Q: The target is the antirestriction protein KlcA from Escherichia coli: MNTQDQPVTASLVAEAQRLDFLPTYFGPRLMMRGEALVYAWLRRLCERYNGAYWHYYTLSDGGFYLAPDLAERLEIEVDGNGFRGELSADAAGIVATLFALGQLAAEIAGTDAADALIDRYHFLRGFAAGHPEAAAIYRAID

The starting minibinder is: MKFDKAVEKIKEQLIAKGKETIDELLDKGLTSDEVLDKTEVVIYKKAMQFFAKAQKKYNEPYGKAQEAEQAIKAEALGEVKKYIKEKRS

The predicted pose of the binder on its target:
């Protein structure tokens, strides 16, 4: 978790490595549902979202996230906690990924696979603390 | 129209490839769980490659192409799961 003296960094997954990303991080049994949940969460959170190319990011501590390749800031509304605000596409992707991981882990609670998703969730949540939009991200997922 | 026809062709190709993969892996003696895991990855990767090519060829908006890809992957996976159950009976 805390790697003392080393900040968690995000790395863009190169085109050549994209095919292996979701099988690696969600596993073969969950990759299709996991992917679908990430896209569905952004669509739920952002009324104006209508599809995009998505970037894949690995985190140096073992986390990951996806983010849409969009230049505009996105208006995010979270019904459960009342959050409403603008996020960059990168931050919105982090929020959507956190919601998807949480939902998927809950769906398969009590399995070893759920424990792995919970680890990925905590790695990404920890990364978000150092993000320039950390305050907004944390309010969105609260 | 042209993208819709490509989607139907991709669906047929994914199902065919999935069944071929199942047959090959069962012949090698892998367990049903191992076969399903590997076949899901094959379907996922082929779908990603085929849809990227079709989206580019027909200049389809990402939203519609992405929805089509998700639907076809799910459908192909369902057919493949049914097929492996039939082979095990």
């Amino acid at each position: 978790m805390n790697t003392q003296d080393q900040p968690v960094t995000a790395s863009l997954v190169a085109e050549a490595q994209r095919l292996d990303f979701l099988p690696t991080y969600f596993g073969p049994r969950l990759m299709m549902r996991g992917e679908a949940l990430v896209y569905a969460w952004l669509r739920r959170l952002c009324e104006r979202y209508n599809g995009a190319y998505w970037h894949y990011y690995t985190l140096s501590d073992g986390g990951f996230y996806l983010a849409p390749d969009l230049a505009e800031r996105l208006e995010i509304e979270v019904d459960g906690n009342g959050f409403r605000g603008e996020l960059s596409a990168d931050a919105a992707g982090i929020v959507a990924t956190l919601f998807a991981l949480g939902q998927l882990a809950a769906e398969i609670a009590g399995t070893d696979a759920a424990d792995a998703l919970i680890d990925r969730y905590h790695f990404l949540r920890g990364f978000a603390a150092g993000h320039p939009e950390a305050a907004a991200i944390y309010r969105a997922i609260d | 129209m042209k993208f819709d026809k490509a989607v139907e062709k991709i669906k047929e190709q994914l199902i065919a490839k999935g069944k071929e993969t199942i047959d090959e892996l069962l012949d090698k003696g892998l367990t049903s769980d191992e076969v399903l895991d590997k076949t899901e990855v094959v379907i996922y990767k082929k779908a990603m490659q085929f849809f990227a090519k079709a989206q580019k060829k027909y200049n389809e908006p990402y939203g519609k192409a992405q929805e089509a890809e998700q639907a076809i992957k799910a459908e192909a996976l369902g057919e493949v799961k049914k097929y492996i159950k039939e082979k095990r009976s």

Every structure and binding outcome discussed here is a computational prediction, not a measurement.

How does V41F fare, given that V41 in the binder's helix 2 rests against target P28 and M31?

A: Predicted affinity falls, so the starting design remains the template, the best so far. F41 keeps M31 and reaches target L19 and P23, but leaves P28, and binder K45 loses its salt bridge to target D20. The larger ring may shift how the helix sits.

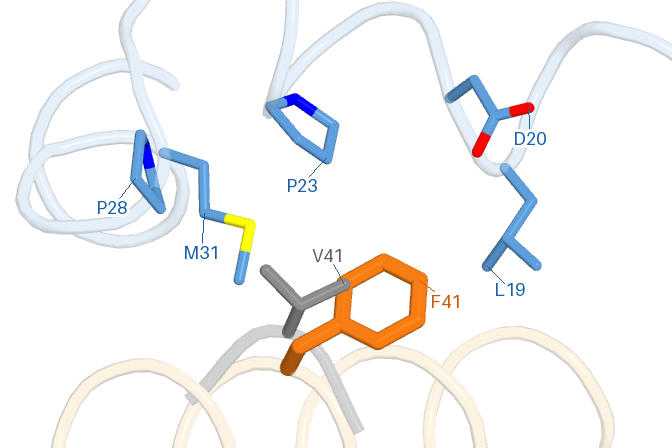
V41F near target L19, D20, P23, P28 and M31, with the old side chain gray, the new one orange and target residues blue. Each close-up shows one of several predicted models, with close polar atoms joined by dashes; the discussion ignores those that don't recur across predictions.

Q: What about Y44H/M48K/Y62P/Q66R? On the target, Y44 touches L22, P23 and M31; M48 touches R18, L19 and Y56; Y62 covers A52 and Y53; and Q66 meets Y39 and hydrogen-bonds to Y49.

A: This candidate ranks far worse. H44 keeps the same partners, K48 pairs with target E35 but leaves R18 and Y56, and R66 hydrogen-bonds to target Y39 and the A52 backbone. P62 loses target Y53, and proline may disturb helix 3, though no replacement can be blamed alone.

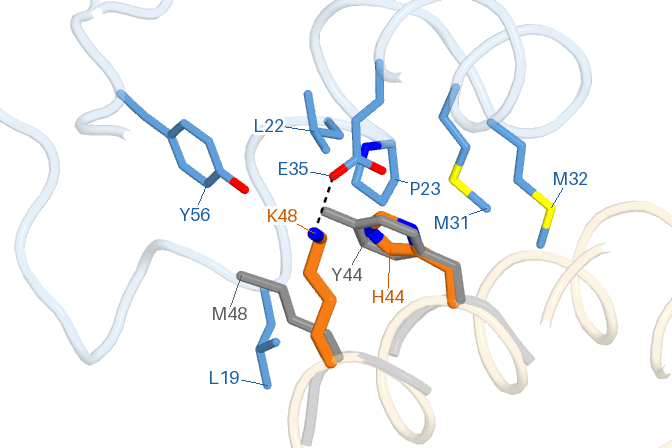
Y44H and M48K among target L19, L22, P23, M31, E35 and Y56.

Q: And M48K/Q49V/Q66Y/L77Y? Binder M48 and Q66 start as before, while Q49 lies against target L19 and L77 grazes target M32.

A: Predicted binding is reduced. K48 again pairs with target E35, Y66 lies against E35 and Y39, and Y77 meets M32, but V49 hardly reaches L19. The hydrogen bond to target Y49 and binder E67's salt bridge to target R43 disappear, possibly outweighing the new packing.

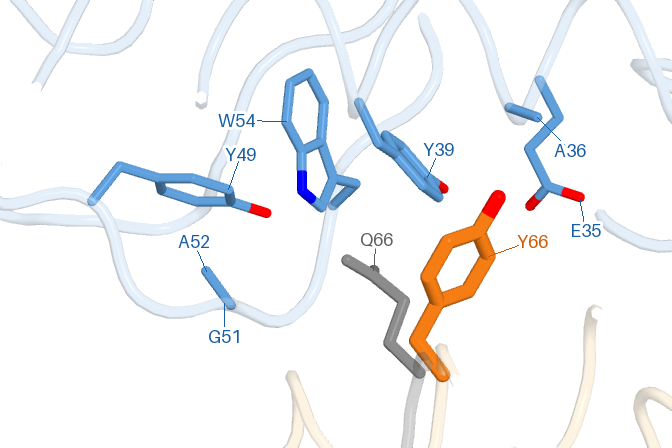
Q66Y beside target E35, Y39, Y49 and A52.

Q: What happens with E67D, at the helix 3 position that pairs with target R43?

A: Predicted affinity rises slightly, and this becomes the template. D67 keeps the same salt bridge, so the contacts do not explain the gain. A shorter acid may give up less flexibility on pairing.

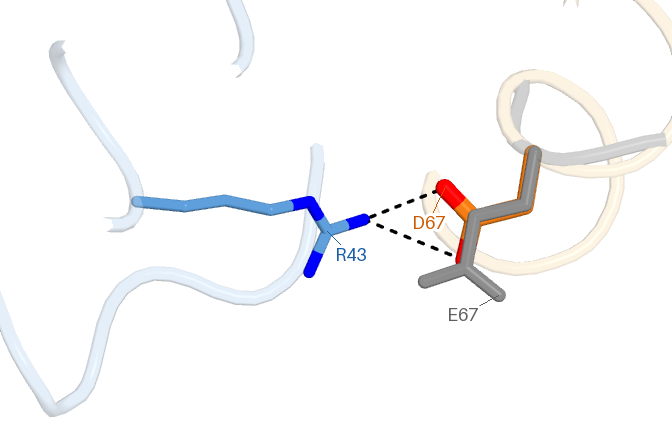
E67D facing target R43.

Q: How about K45Y/D67Y/Q70N/K73M? Binder K45, D67 and K73 form salt bridges to target D20, R43 and E35 respectively, and Q70 touches target Y39.

A: Predicted affinity falls sharply. The binder cannot be placed reliably, so there are no new contacts to describe. Removing several complementary charges at once is a plausible cause.

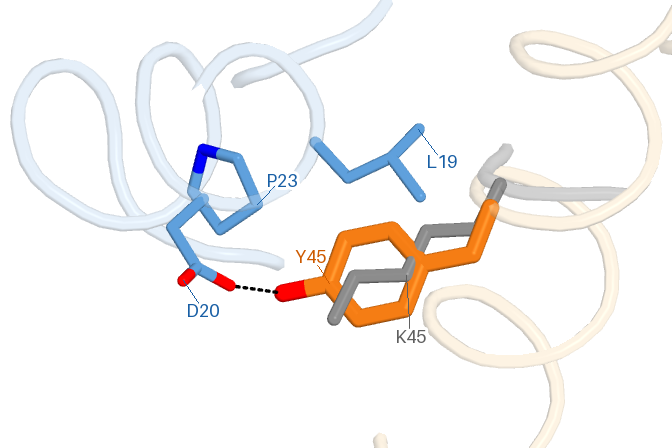
K45Y with target L19, D20 and P23.

Q: What does Y44V do, where the tyrosine lies on target L22, P23 and M31?

A: It is predicted to be tolerated, ranking about the same, and the template stays. V44 touches target M31 and M32, while binder V41 picks up target P23 and binder L77 settles on M32. These adjustments may compensate for the missing ring.

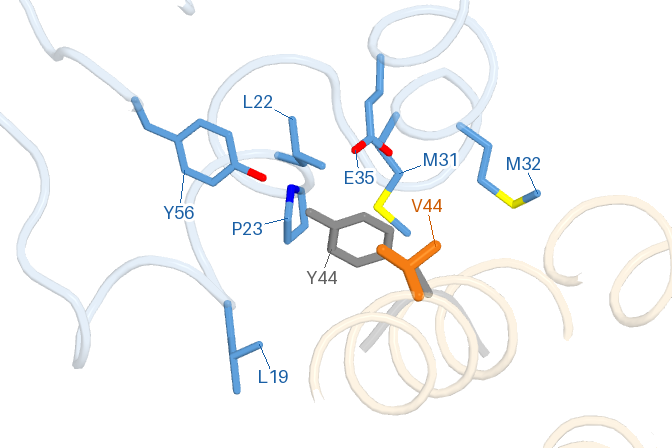
Y44V near target L22, P23, M31 and M32.

Q: And Y44F, replacing that same tyrosine?

A: Predicted affinity increases, and F44 enters the template. It retains target L22, P23 and M31 and adds M32 and E35. This largely nonpolar patch probably suits a ring without a hydroxyl, which is costly to bury. Valine also lacks the hydroxyl but covers less of the patch, which could explain why it only matches tyrosine.

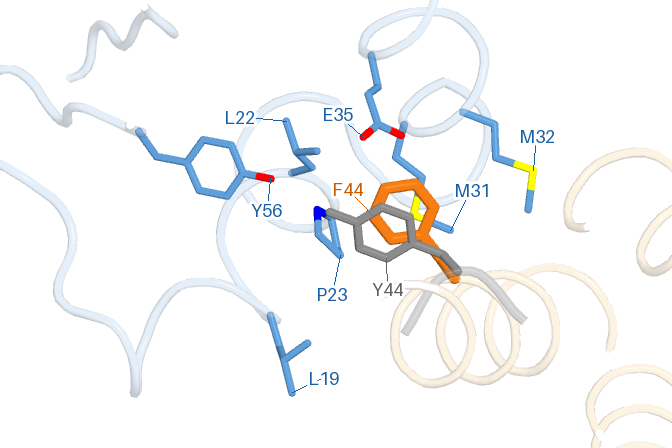
Y44F amid target L22, P23, M31, M32 and E35.

Q: What about M48K alone? Binder M48 now touches target L19 and Y56.

A: Predicted binding is essentially unchanged, and the template keeps methionine. K48 holds on to L19 and trades Y56 for a salt bridge to target E35, apparently an even exchange. That suggests M48K alone does not explain the earlier losses.

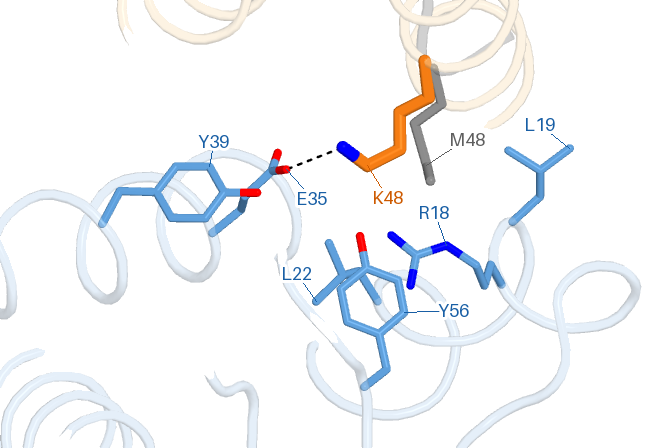
M48K with target L19, E35 and Y56.

Q: How does F44L/Q70M/K73Y/L77Y compare? F44 covers the patch just described, Q70 now touches target A36, K73 pairs with target E35, and both K73 and L77 contact target M32.

A: It is predicted to be very damaging. L44 retains only target P23 and M31. M70 touches target A36 and M32, Y73 keeps M32 without the salt bridge, and Y77 merely brushes target R29. Thinner packing at 44 and crowding around M32 may both contribute.

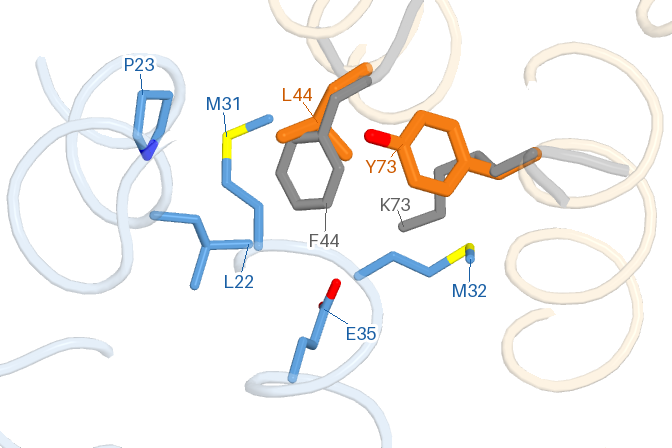
F44L and K73Y beside target L22, P23, M31, M32 and E35.

Q: And F44L/Q70E/K73L/L77A, starting from those same residues and contacts?

A: Predicted affinity decreases. L44 touches target L22, P23, M31 and M32, E70 stays on A36, and L73 keeps M32, which A77 scarcely reaches. Target E35 loses its lysine partner as the binder gains an acid, which may be unfavorable, but this cannot be separated from losing the ring at 44.

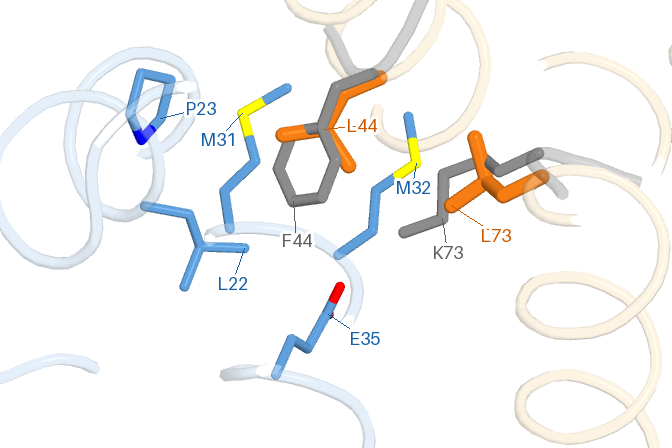
F44L and K73L near target L22, P23, M31, M32 and E35.

Q: What comes of Y62W, where binder Y62 rests on the target loop at A52 and Y53?

A: The candidate ranks slightly worse and is set aside. W62 touches the same residues, so the larger ring finds no new partner. The contacts give no clear reason for the small decline.

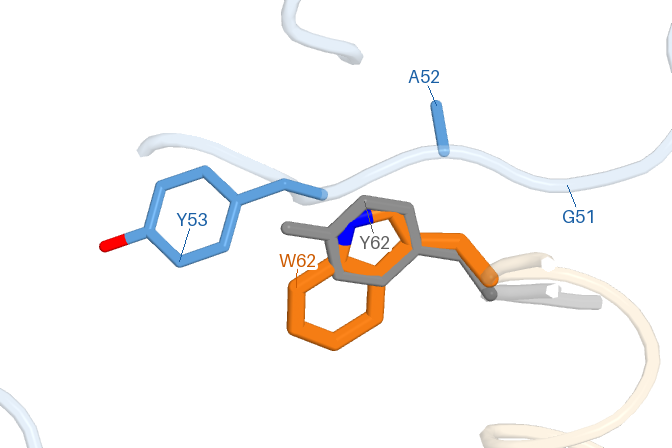
Y62W against target G51, A52 and Y53.

Q: What about M48K/Q49I/F50L/K73L? M48 touches target L19 and Y56, Q49 touches L19, F50 has no lasting target contact, and K73 meets target M32 and E35.

A: Predicted binding is slightly improved, and all four replacements join the template. K48 and I49 lie against L19, L73 stays on M32, and L50 remains out of contact. Binder F44 loses touch with E35, but K48 takes over the salt bridge from position 73. That handover may let a nonpolar residue sit beside M32 without leaving E35 unpaired.

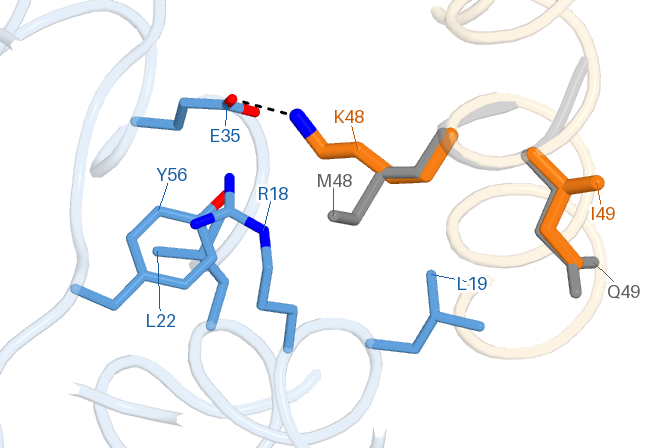
M48K and Q49I with target R18, L19, L22, E35 and Y56.

Q: Does V35L matter? Binder V35 is in helix 2 and makes no consistent target contact.

A: Predicted affinity holds about level, and the template stays. L35 does not engage the target either, which probably explains why.

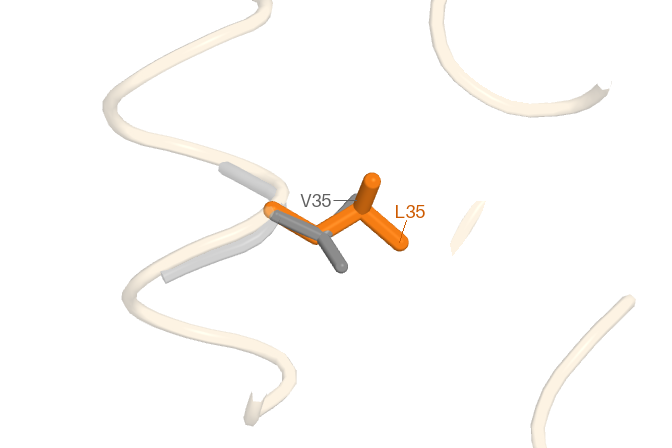
V35L, with no target residue close enough to draw.

Q: And K2L, in the binder's helix 1, where the lysine also lacks a regular target partner?

A: It is predicted to be tolerated, with no real gain, and is not carried forward. L2 likewise stays off the interface, so the charge here seems unimportant to predicted binding.

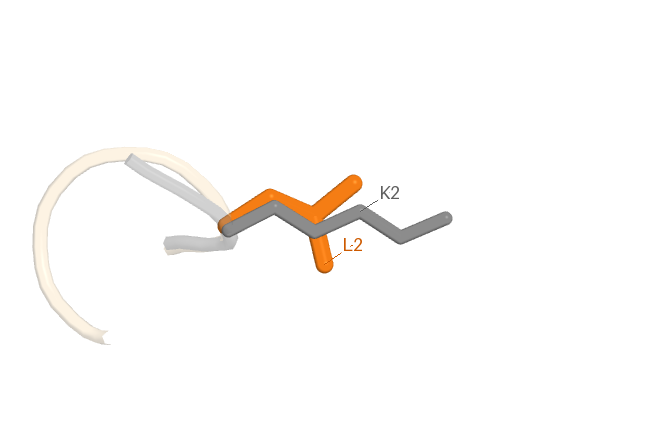
K2L, with no target residue within drawing range.

Q: How does M1S/V35L/E40L/L77A fare? Binder M1 and V35 have no stable target contacts, E40 skims target P28, R29, M31 and M32, and L77 now only grazes M32.

A: The set is predicted to be slightly advantageous and becomes the template. S1 and L35 stay out of contact, L40 skims the same residues, and A77 rests on M32. Removing a charge beside the methionines and trimming position 77 may allow a closer fit, though neither is isolated.

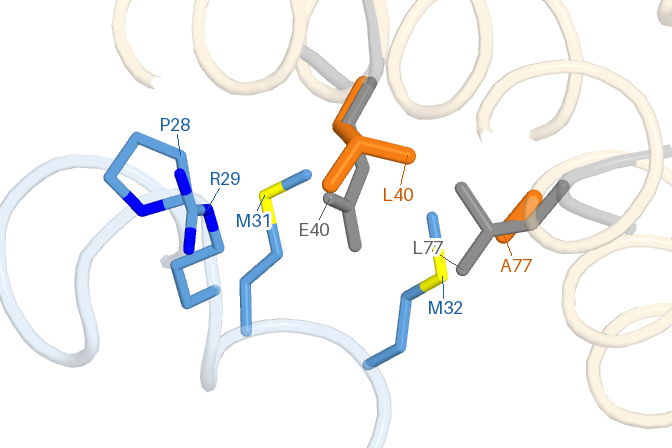
E40L and L77A around target P28, R29, M31 and M32.

Q: What about L40F/G63S/Q66A/Q70I? L40 makes those glancing contacts, the G63 backbone hydrogen-bonds to target R43, Q66 touches target Y39 and bonds to the A52 backbone, and Q70 meets target A36.

A: Predicted binding is about unchanged, so the template stands. F40 gains target M32, A66 keeps Y39 without the hydrogen bond, I70 keeps A36, and S63 only brushes target R43, N50 and G51. Binder V41 loses target P23 and M31. New nonpolar packing may offset these losses.

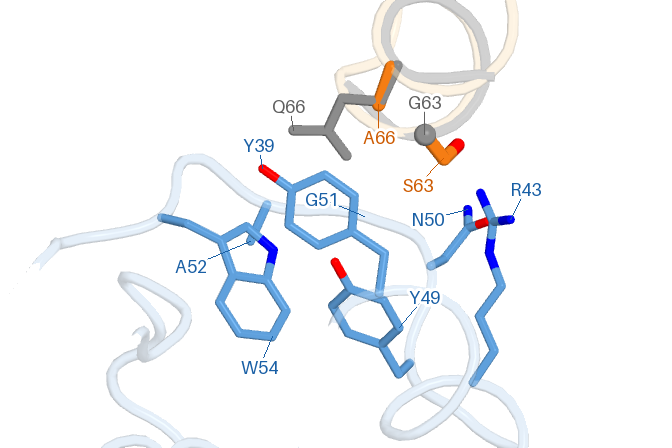
Q66A and G63S near target Y39, R43, N50, G51 and A52.

Q: And D37V/F44L/K48R/Q66V? D37 touches target P28 and pairs with R29, F44 covers target L22, P23, M31 and M32, K48 meets target L19 and E35, and Q66 starts as before.

A: Predicted affinity decreases steeply. V37 touches P28 and R29 but cannot form the salt bridge, L44 loses M32, and V66 keeps only target Y39. Binder G63 also loses its bond to target R43. R48 retains its partners and adds a hydrogen bond to target Y56, apparently too little to cover the combined losses.

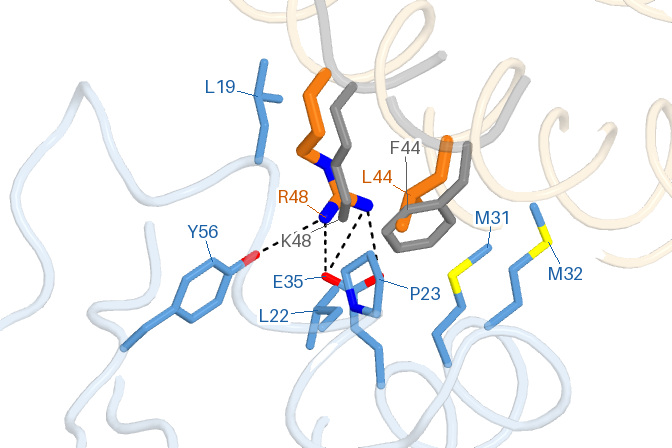
F44L and K48R among target L19, L22, P23, M31, M32, E35 and Y56.

Q: Which design ranks best overall?

A: The template carrying M1S/V35L/E40L/Y44F/M48K/Q49I/F50L/E67D/K73L/L77A ranks far better than the start, and its interface is predicted with confidence: SKFDKAVEKIKEQLIAKGKETIDELLDKGLTSDELLDKTLVVIFKKAKILFAKAQKKYNEPYGKAQDAEQAILAEAAGEVKKYIKEKRS

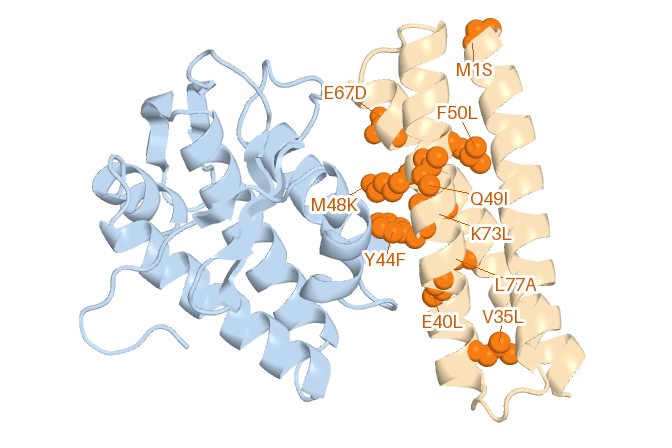
The final complex, with the target pale blue, the binder pale orange and side chains that differ from the start as orange spheres.

Q: What does this target want from a binder?

A: The predictions favor a nonpolar center flanked by matched charges, presented by helices 2 and 3. Phenylalanine at binder position 44, covering target L22, P23, M31 and M32, gives the clearest gain from a single replacement. Around it, V41 meets target P23, P28 and M31, I49 meets target L19, and L73 and A77 meet target M32, although those last three appear only in combined replacements.

The favored charges are binder D33 and D37 against target R29, K45 against target D20, D67 against target R43, and a lysine at 48 or 73 against target E35. Binder E69 also lies near E35, a possible repulsion that no candidate tests. Binder Y62 covers the target loop from G51 to Y53, with Q66 beside it on target Y39, though alanine at 66 is tolerated in one combination.

The predictions disfavor phenylalanine at 41, mildly disfavor tryptophan at 62, and argue against removing several salt bridges together. Every combination with leucine at 44 also ranks worse, though each gives up a salt bridge too. The safest pattern is to keep the phenyl ring and give each of those target charges a partner.